# Study Questions: A Nanobody Against a DUF4258 Domain-Containing Protein

The target is a DUF4258 domain-containing protein from Propionibacteriales.

Target sequence: MGPAIYLGLVIADPSVVAKLHEKHTITLEQVREAIQWPAKARTAEETHPEHGWRVVAIGTAACGDTVLATLLPVPTWAGTAADTWVVLTARWVR

Starting nanobody, numbered sequentially along the chain: EVQLVESGGGVVQPGGSLRLSCVASRITVGNTVMAWYRQTPGNQRDWLATIISGGLTKYADSVKGRFTVSRDNAKNTVYLQMNSLRPEDTALYYCRDELRDYWGQGTLVTVSS

Predicted complex (target, then binder):
């Protein structure tokens, strides 16, 4: 069950941004291009015994390559428009 | 630096109840995603429950219906209410800020007759 998942604003902690760049050669802007509205990302909820509940999104960045991202929702504290989500990790899909 | 301090662990008989607390500093628990995990010796940490901004909760199947996660923003505290405890619930229990990847030191729960 779950309502349609709408990735209105995608954000990341500075330490995550650094890790994405260092380990995966991907920027937050490339993740946003692929999965943040108006991009047409595919999403699914995931539960894992060791890692917990997450949302996974897959979409295409401006360069044409595919991004897979793992996210959690943070809709209330930002004071912004609907559905803010934080990136936990992201990578290119080959 | 973020500090998470768990408390409320102890020894309880099977069928009993405990409420764990996780008091946070340097973050606001209502502005992040908080979760509870547990660990037994020699095993990886197991996810139990998550409380999301806005108060939505998610549970592992093994604890659904027995455990309840909640939040008191005024006290900057997250709780885990554990009911119908079983010997296999014996573990070190941790709270975690999922967005910043900070962990508490843990509180020990022992369920023994």
């Amino acid at each position: 069950m779950g309502p349609a998942i709408y990735l209105g604003l995608v954000i990341a902690d500075p330490s995550v941004v650094a890790k994405l760049h260092e380990k995966h050669t991907i920027t937050l802007e490339q993740v946003r291009e692929a999965i943040q509205w108006p991009a047409k990302a595919r999403t699914a909820e995931e539960t894992h015994p060791e890692h917990g509940w997450r949302v996974v999104a897959i979409g295409t960045a401006a360069c044409g390559d595919t991004v897979l991202a793992t996210l959690l929702p943070v809709p209330t504290w930002a004071g912004t428009a609907a559905d803010t989500w934080v990136v936990l990790t992201a990578r290119w899909v080959r | 630096e973020v500090q998470l301090v768990e408390s409320g662990g102890g020894v309880v008989q099977p069928g009993g109840s405990l409420r764990l607390s996780c008091v946070a500093s340097r973050i606001t628990v209502g502005n992040t995603v908080m979760a509870w995990y547990r660990q037994t010796p020699g095993n990886q940490r197991d996810w139990l429950a998550t409380i999301i901004s806005g108060g939505l909760t998610k549970y592992a199947d093994s604890v659904k219906g027995r455990f309840t996660v909640s939040r008191d923003n005024a006290k900057n505290t997250v709780y885990l209410q554990m009911n119908s405890l079983r010997p296999e619930d014996t573990a070190l229990y941790y709270c975690r800020d999922e967005l910043r990847d900070y962990w508490g030191q843990g509180t020990l729960v022992t369920v023994s007759s």

Nobody has measured binding here; every structure and every effect described below was calculated by a structure prediction model.

## 1. S53D and E98K

If we introduced S53D and E98K into the starting nanobody, our first baseline, should we expect the binder to improve?

No, expect a decline: the mutant is predicted to bind worse. In the baseline, the binder's S53 (CDR2) rests against the target's P75, while E98 (CDR3) forms a salt bridge with R54 and also packs on L72. The model places neither new side chain reliably, so their contacts can't be read. K98 would carry a positive charge towards the positive R54, a plausible source of trouble, though D53 may share the blame. The baseline stays as it was.

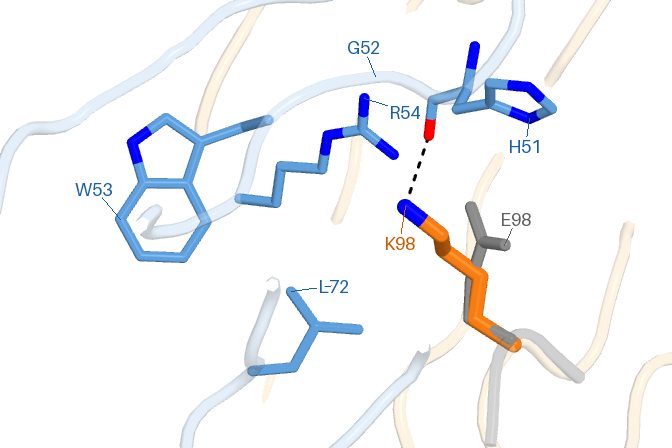
Close-up of E98K near target residues H51, G52, W53, R54 and L72, with the old side chain gray, the new one orange and the target's residues blue. Dashes in these pictures mark polar contacts in a single prediction; the text goes by what most predictions agree on, which may be fewer bonds.

## 2. N31L and S53V

Would N31L and S53V together disrupt binding to the target?

Yes, binding is predicted to be worse than the baseline's. N31 (CDR1) sits against the target's W77, and S53 (CDR2) against P75. Both swaps replace a polar side chain with a greasy one, and the modelled interface is too uncertain to show where either lands. One possible reason is that this edge of the target tolerates polar side chains better than purely hydrophobic ones, but the pair can't say which swap matters. Neither is carried forward.

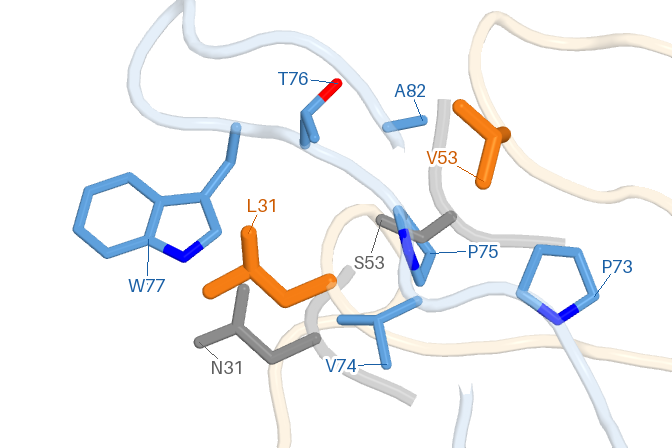
Close-up of N31L and S53V, with target residues P73, V74, P75, T76, W77 and A82 drawn.

## 3. T28I and N31I

Should I expect T28I and N31I to leave binding to the target intact, or change it?

Change it, for the worse, according to the prediction. Both positions are in CDR1. T28 has no steady contact with the target in the baseline, whereas N31 packs on W77. In the mutant, neither isoleucine has a position worth trusting. The likeliest inference is that N31I costs more, since N31 is the one at the interface, but the two were never separated. The starting design remains the baseline.

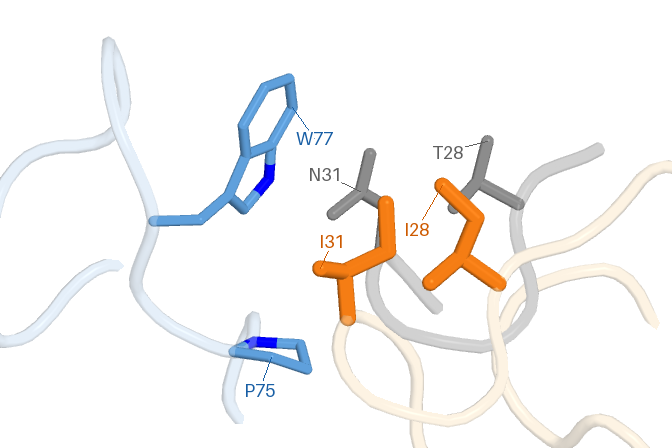
Close-up of T28I and N31I, with target residues P75 and W77 drawn.

## 4. N31L and L99M

If we introduced N31L and L99M, should we expect the binder to improve?

No, expect no meaningful change: the mutant is predicted to bind about as well as the baseline. L31 (CDR1) still packs on the target's W77, just as N31 did. In CDR3, L99 touches L72, V74 and V86, while M99 keeps only V86. Elsewhere, the binder's W47 gains H51, and its K58 loses the salt bridge with E45. These gains and losses may roughly cancel. The baseline is kept, so neither swap is carried forward.

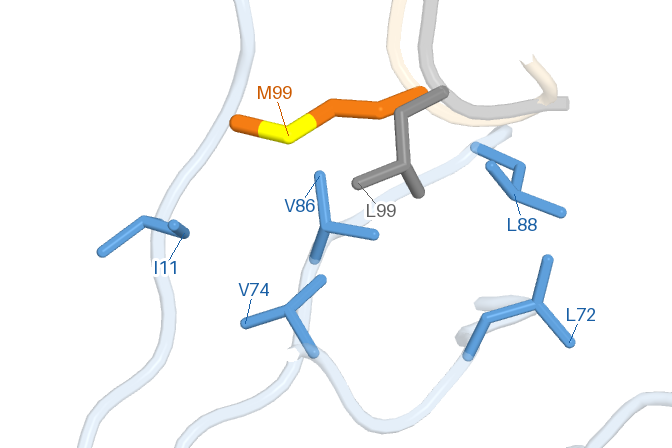
Close-up of L99M, with target residues I11, L72, V74, V86 and L88 drawn.

## 5. G30H and K58L

Would G30H and K58L disrupt binding to the target?

Yes, a decline is predicted. G30 (CDR1) makes only glancing contact with the target's T76. K58 (CDR2) does more: it forms a salt bridge with E45 and packs on W53. Leucine has no charge to offer E45, so losing that pairing is a reasonable suspect. Still, the mutant's interface is poorly defined in the model, and H30 arrived at the same time. The baseline keeps G30 and K58.

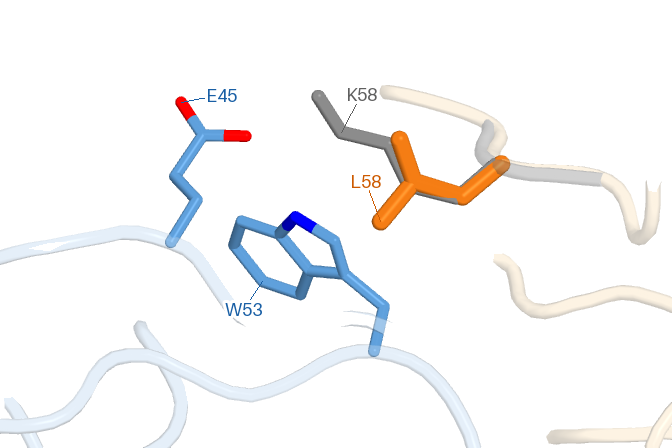
Close-up of K58L, laid onto the earlier design's pose, with target residues E45 and W53 drawn.

## 6. S53V and K58I

Should I expect S53V and K58I to leave binding to the target intact, or change it?

Change it, for the worse, the model suggests. Both swaps are in CDR2. S53 packs on the target's P75, and K58 pairs with E45 while lying against W53. Valine and isoleucine are both uncharged and nonpolar, so the mutant gives up a hydroxyl and a positive charge together. The loss of charge opposite E45 may contribute, but the new contacts can't be resolved. The baseline is unchanged.

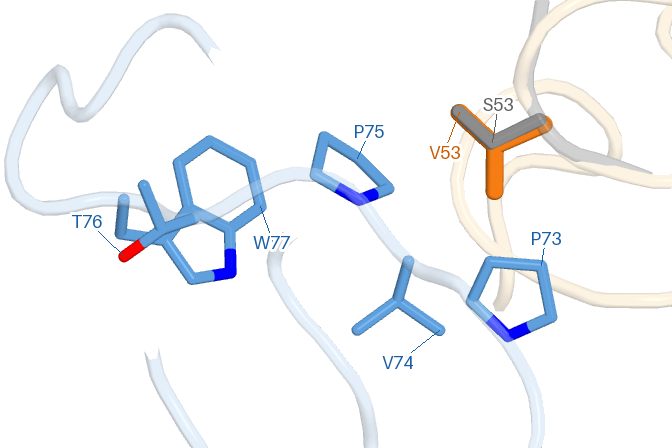
Close-up of S53V, with target residues P73, V74, P75, T76 and W77 drawn.

## 7. V33L, S53V and E98K

If we introduced V33L, S53V and E98K, should we expect the binder to improve?

No, expect a decline. V33 (CDR1) packs on the target's L72; S53 (CDR2) touches P75; E98 (CDR3) reaches both R54 and L72. No dependable placement emerges for any of the three replacements. As before, K98 would set positive charge near positive R54, which probably doesn't help. With three swaps at once, though, the share belonging to the slightly larger L33 is unknown. The baseline is still the starting design.

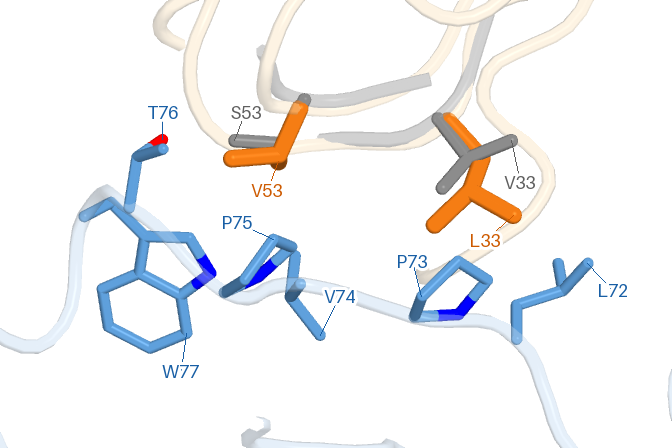
Close-up of V33L and S53V, laid onto the earlier design's pose, with target residues L72, P73, V74, P75, T76 and W77 drawn.

## 8. S53V, K58Y and L99Y

Would S53V, K58Y and L99Y disrupt binding to the target?

Yes, the mutant is predicted to bind worse. In the baseline, S53 packs on the target's P75, K58 holds E45 and covers W53, and L99 (CDR3) nestles among L72, V74 and V86. Y58 could in principle stack on W53, but it cannot replace the lysine's charge. Y99 is also much bulkier than leucine, so crowding is possible. The model settles on no clear arrangement, leaving the culprit open. All three swaps are dropped.

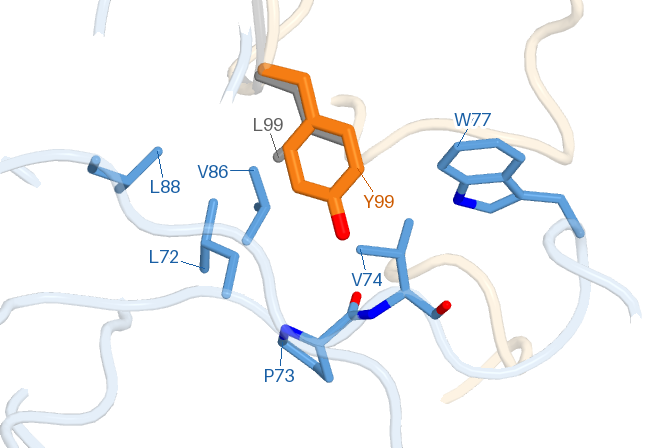
Close-up of L99Y, laid onto the earlier design's pose, with target residues L72, P73, V74, W77, V86 and L88 drawn.

## 9. T32S, V33P and L99Q

Should I expect T32S, V33P and L99Q to leave binding to the target intact, or change it?

Change it, for the better, and by a large predicted margin. S32 (CDR1), like T32, makes no steady contact. P33 keeps the target's L72 and adds V74, while Q99 (CDR3) narrows from L72, V74 and V86 to V86 alone. Other binder residues gain: W47 packs on H51, R100 packs on D13, and the S53 side chain hydrogen-bonds to the backbone of P75. The improvement may come from this wider set of contacts, with R100 and D13 also opposite in charge. No single swap can claim it. All three are carried forward, and this mutant is the new baseline.

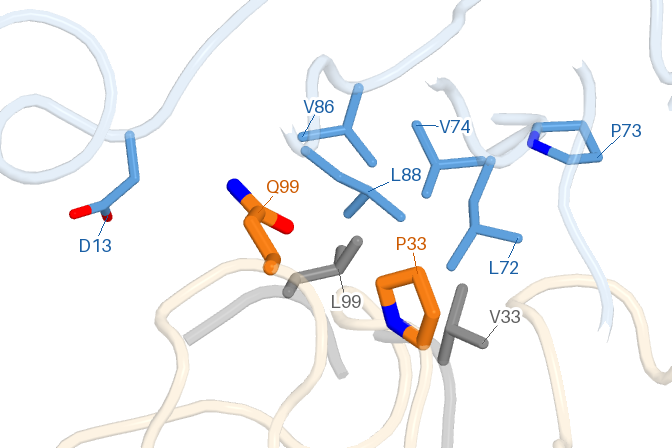
Close-up of V33P and L99Q, with target residues D13, L72, P73, V74, V86 and L88 drawn.

## 10. P33M and S53Y

If we introduced P33M and S53Y into the new baseline, should we expect the binder to improve?

No, expect a steep decline. P33 packs on the target's L72 and V74, and the S53 side chain hydrogen-bonds to the backbone of P75. Methionine is longer and more flexible than proline; tyrosine keeps a hydroxyl but is far larger than serine. Size may therefore be the problem at position 53, though neither new side chain is placed with confidence and the swaps came as a pair. The baseline keeps P33 and S53.

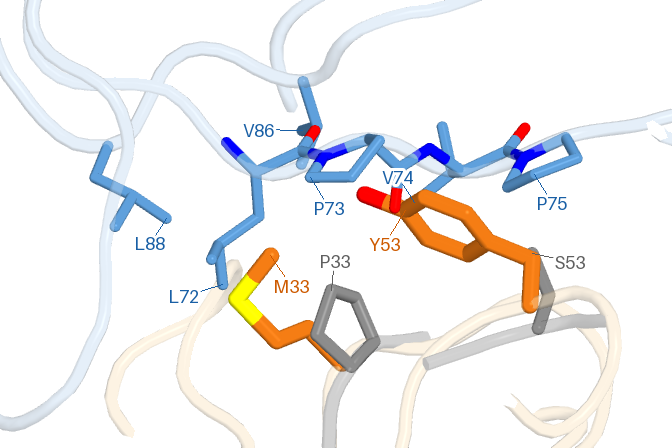
Close-up of P33M and S53Y, laid onto the earlier design's pose, with target residues L72, P73, V74, P75, V86 and L88 drawn.

## 11. I52L, E98T and R100M

Would I52L, E98T and R100M disrupt binding to the target?

Yes, badly, by the model's estimate. I52 (CDR2) packs on the target's W53 and P73. In CDR3, E98 lies on L72 and R100 on D13. The mutant's contacts can't be trusted, but its chemistry is clear: T98 and M100 remove two charges, including the positive one beside the negative D13. That may matter more than the conservative I52L, although nothing here isolates it. None of the three is carried forward.

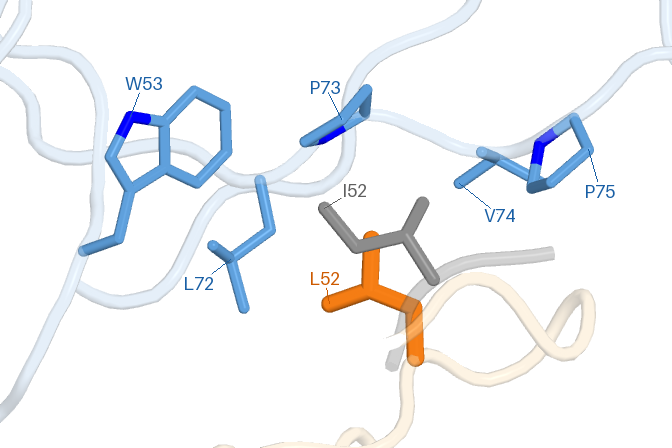
Close-up of I52L, with target residues W53, L72, P73, V74 and P75 drawn.

## 12. T28S and V29I

Should I expect T28S and V29I to leave binding to the target intact, or change it?

Change it, for the better, with a plain predicted gain. Yet neither CDR1 position has a steady contact with the target, before or after. The only recorded difference at the interface is a loss: the binder's I52 no longer packs on W53. The contacts therefore don't explain the improvement. Both swaps are carried forward, joining S32, P33 and Q99 in the new baseline.

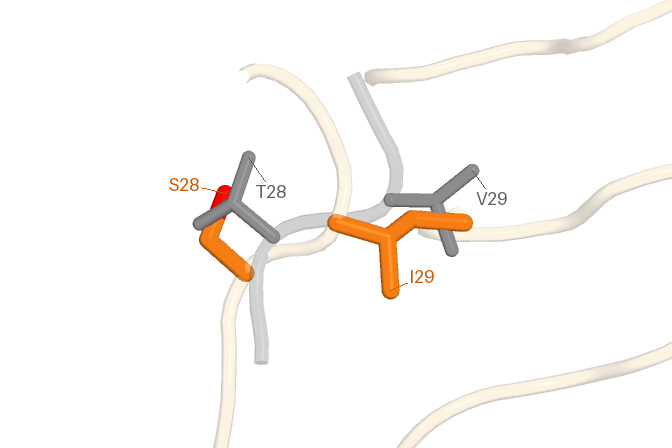
Close-up of T28S and V29I, with no target residue close enough to be drawn.

## 13. E98D and Q99N

If we introduced E98D and Q99N, should we expect the binder to improve?

No, expect a large decline. Both swaps are in CDR3. E98 forms a salt bridge with the target's R54 and packs on L72, and Q99 packs on V86. Each replacement keeps the chemical group but shortens the side chain. Reach may be what is lost, even with the negative charge and the amide preserved. The mutant's own contacts are too uncertain to test that idea. The baseline stands.

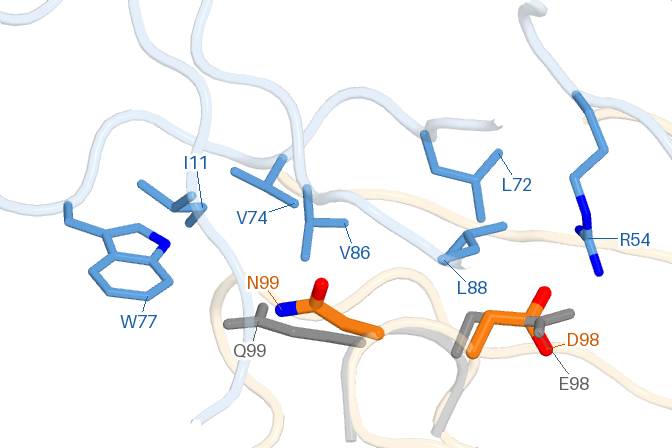
Close-up of E98D and Q99N, laid onto the earlier design's pose, with target residues I11, R54, L72, V74, W77, V86 and L88 drawn.

## 14. P33V, E98F and Q99W

Would P33V, E98F and Q99W disrupt binding to the target?

Yes, with a large predicted loss. P33 now packs on the target's L72, V74 and V86; E98 pairs with R54 and covers L72; Q99 rests on V86. F98 abandons the negative charge, and W99 is much bigger than glutamine. Bulky aromatic rings may simply not fit here, even though the neighbouring surface is greasy. V33 also restores the starting residue, so the blame can't be divided. The baseline is retained.

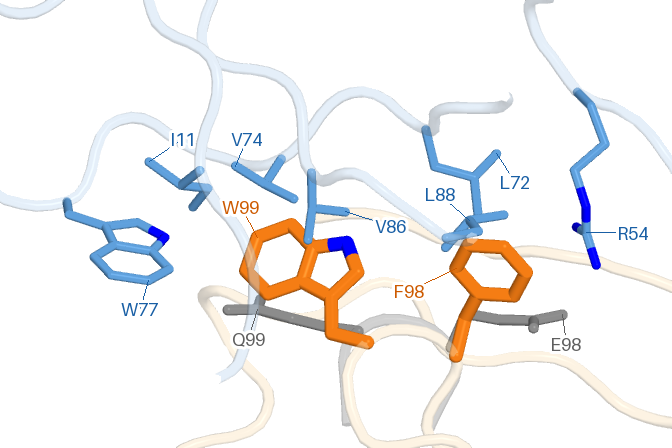
Close-up of E98F and Q99W, laid onto the earlier design's pose, with target residues I11, R54, L72, V74, W77, V86 and L88 drawn.

## 15. N31Y, P33L and R96D

Should I expect N31Y, P33L and R96D to leave binding to the target intact, or change it?

Change it, much for the worse, in the prediction. N31 brushes V74, P75 and W77 on the target, while P33 packs on L72, V74 and V86. R96 (CDR3) sits close to R54, a positive charge near another positive charge. On charge alone, D96 looks attractive, so the harm may come from the bulkier Y31 or from losing P33. With no reliable placement for the new residues, that remains a guess. Nothing is carried forward.

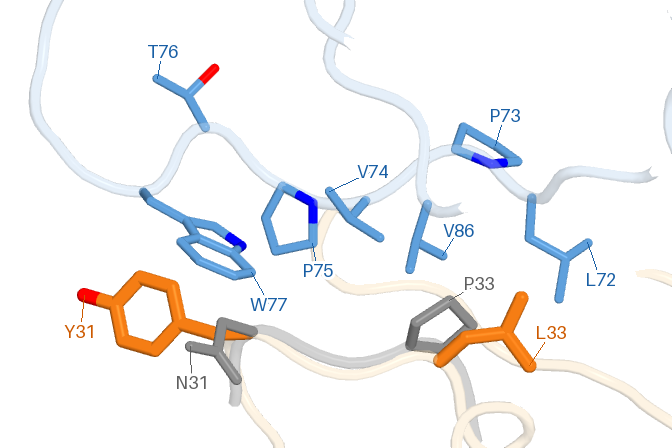
Close-up of N31Y and P33L, laid onto the earlier design's pose, with target residues L72, P73, V74, P75, T76, W77 and V86 drawn.

## 16. G30I, P33I and D101E

If we introduced G30I, P33I and D101E, should we expect the binder to improve?

No, expect a marked decline. G30 only grazes the target's P75, P33 packs on L72, V74 and V86, and D101 (CDR3) forms a salt bridge with K19. E101 keeps the negative charge, so charge alone doesn't account for the result. The two isoleucines add bulk in CDR1, which may be harder to accommodate, but the model gives no firm view of any new side chain. The baseline keeps all three original residues.

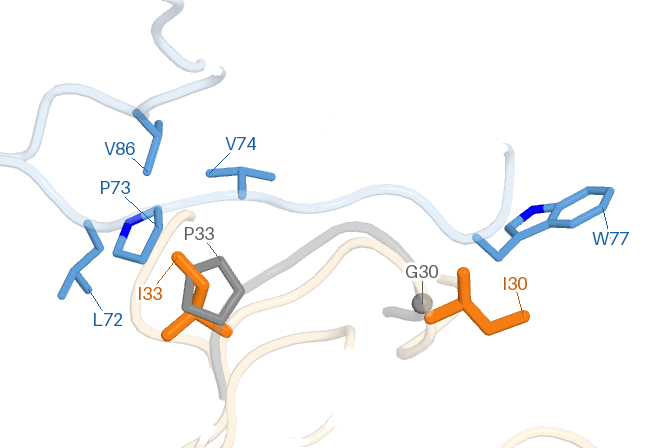
Close-up of G30I and P33I, with target residues L72, P73, V74, W77 and V86 drawn.

## 17. G30S and S53T

Would G30S and S53T disrupt binding to the target?

No, they are predicted to enhance it, by a plain margin. S30 still makes only light contact, now with the target's P75, T76 and W77 rather than P75 alone. The larger change is in CDR2: S53 merely skims P75, while T53 packs on P75, G79, T80 and A81. Threonine keeps the hydroxyl and adds one methyl group, which may let it cover more surface without crowding. S30 could contribute too. Both swaps are carried forward into a new baseline.

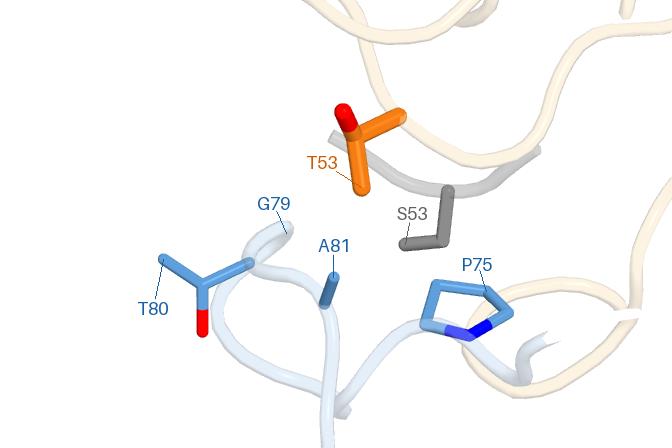
Close-up of S53T, with target residues P75, G79, T80 and A81 drawn.

## 18. S30L, T53L and L56Y

Should I expect S30L, T53L and L56Y to leave binding to the target intact, or change it?

Change it, far for the worse, as modelled. L30 touches only P75 lightly, and L53 keeps P75, G79 and T80 but loses A81. Y56 (CDR2) does gain, packing on W53 and P73 where L56 only grazed P73. Elsewhere, the binder's P33 loses P75, W47 loses H51, and R100 loses D13. The new aromatic contact probably can't repay those scattered losses, though the swaps can't be judged singly. The baseline is kept.

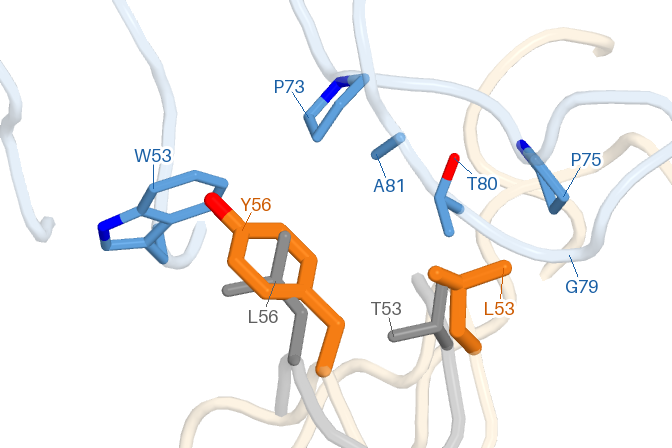
Close-up of T53L and L56Y, with target residues W53, P73, P75, G79, T80 and A81 drawn.

## The best design

The best design overall is the mutant from question 17, predicted to bind far better than the starting nanobody. It carries T28S, V29I, G30S, T32S, V33P, S53T and L99Q.

Final sequence: EVQLVESGGGVVQPGGSLRLSCVASRISISNSPMAWYRQTPGNQRDWLATIITGGLTKYADSVKGRFTVSRDNAKNTVYLQMNSLRPEDTALYYCRDEQRDYWGQGTLVTVSS

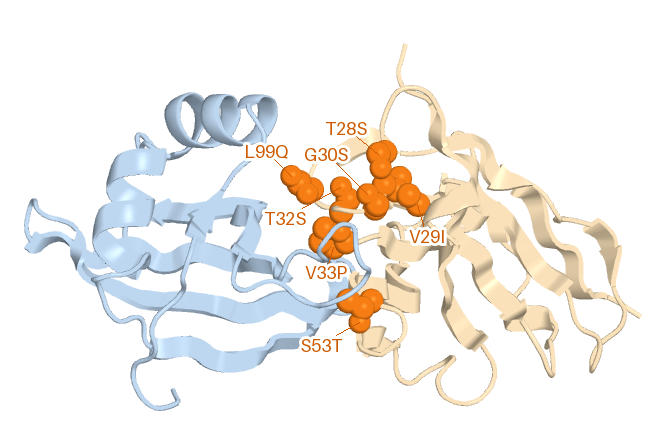
The whole final complex, with the target pale blue, the binder pale orange, and the side chains that differ from the start shown as orange spheres.

## What does this target want from a binder?

The predictions favor a compact, nonpolar residue at position 33, against the target's L72, P75 and V86. Proline serves best so far; M, V, L and I all accompany large declines, but always alongside other swaps.

Position 53 favors a small side chain with a hydroxyl. Threonine covers P75, G79, T80 and A81, while D, V, Y and L all appear in losing mutants. Position 99 seems to suit a mid-sized polar glutamine on V86; N, W and Y fare badly in company, and M is roughly neutral.

Charge deserves care. K58 answers E45 and also covers W53, and mutants with L, I or Y there all decline, although the mutant in question 4 loses the salt bridge without a meaningful change. E98 packs on L72, and K, T, D and F all lose there. R100 beside D13 and D101 beside K19 are also worth keeping, on thinner evidence.

W47 spreads over T47, H51, G52 and W53 and shares a backbone hydrogen bond with P49. Q44 packs on E50, and I52 on P73 and P75. W47 and Q44 were never varied, so their importance is inferred from contacts alone.

What to avoid, tentatively, is bulk or grease at positions 30 and 53, positive charge near R54, and the loss of a charge that has an opposite partner. Most swaps were tested in groups, so single swaps would be the fairest next test.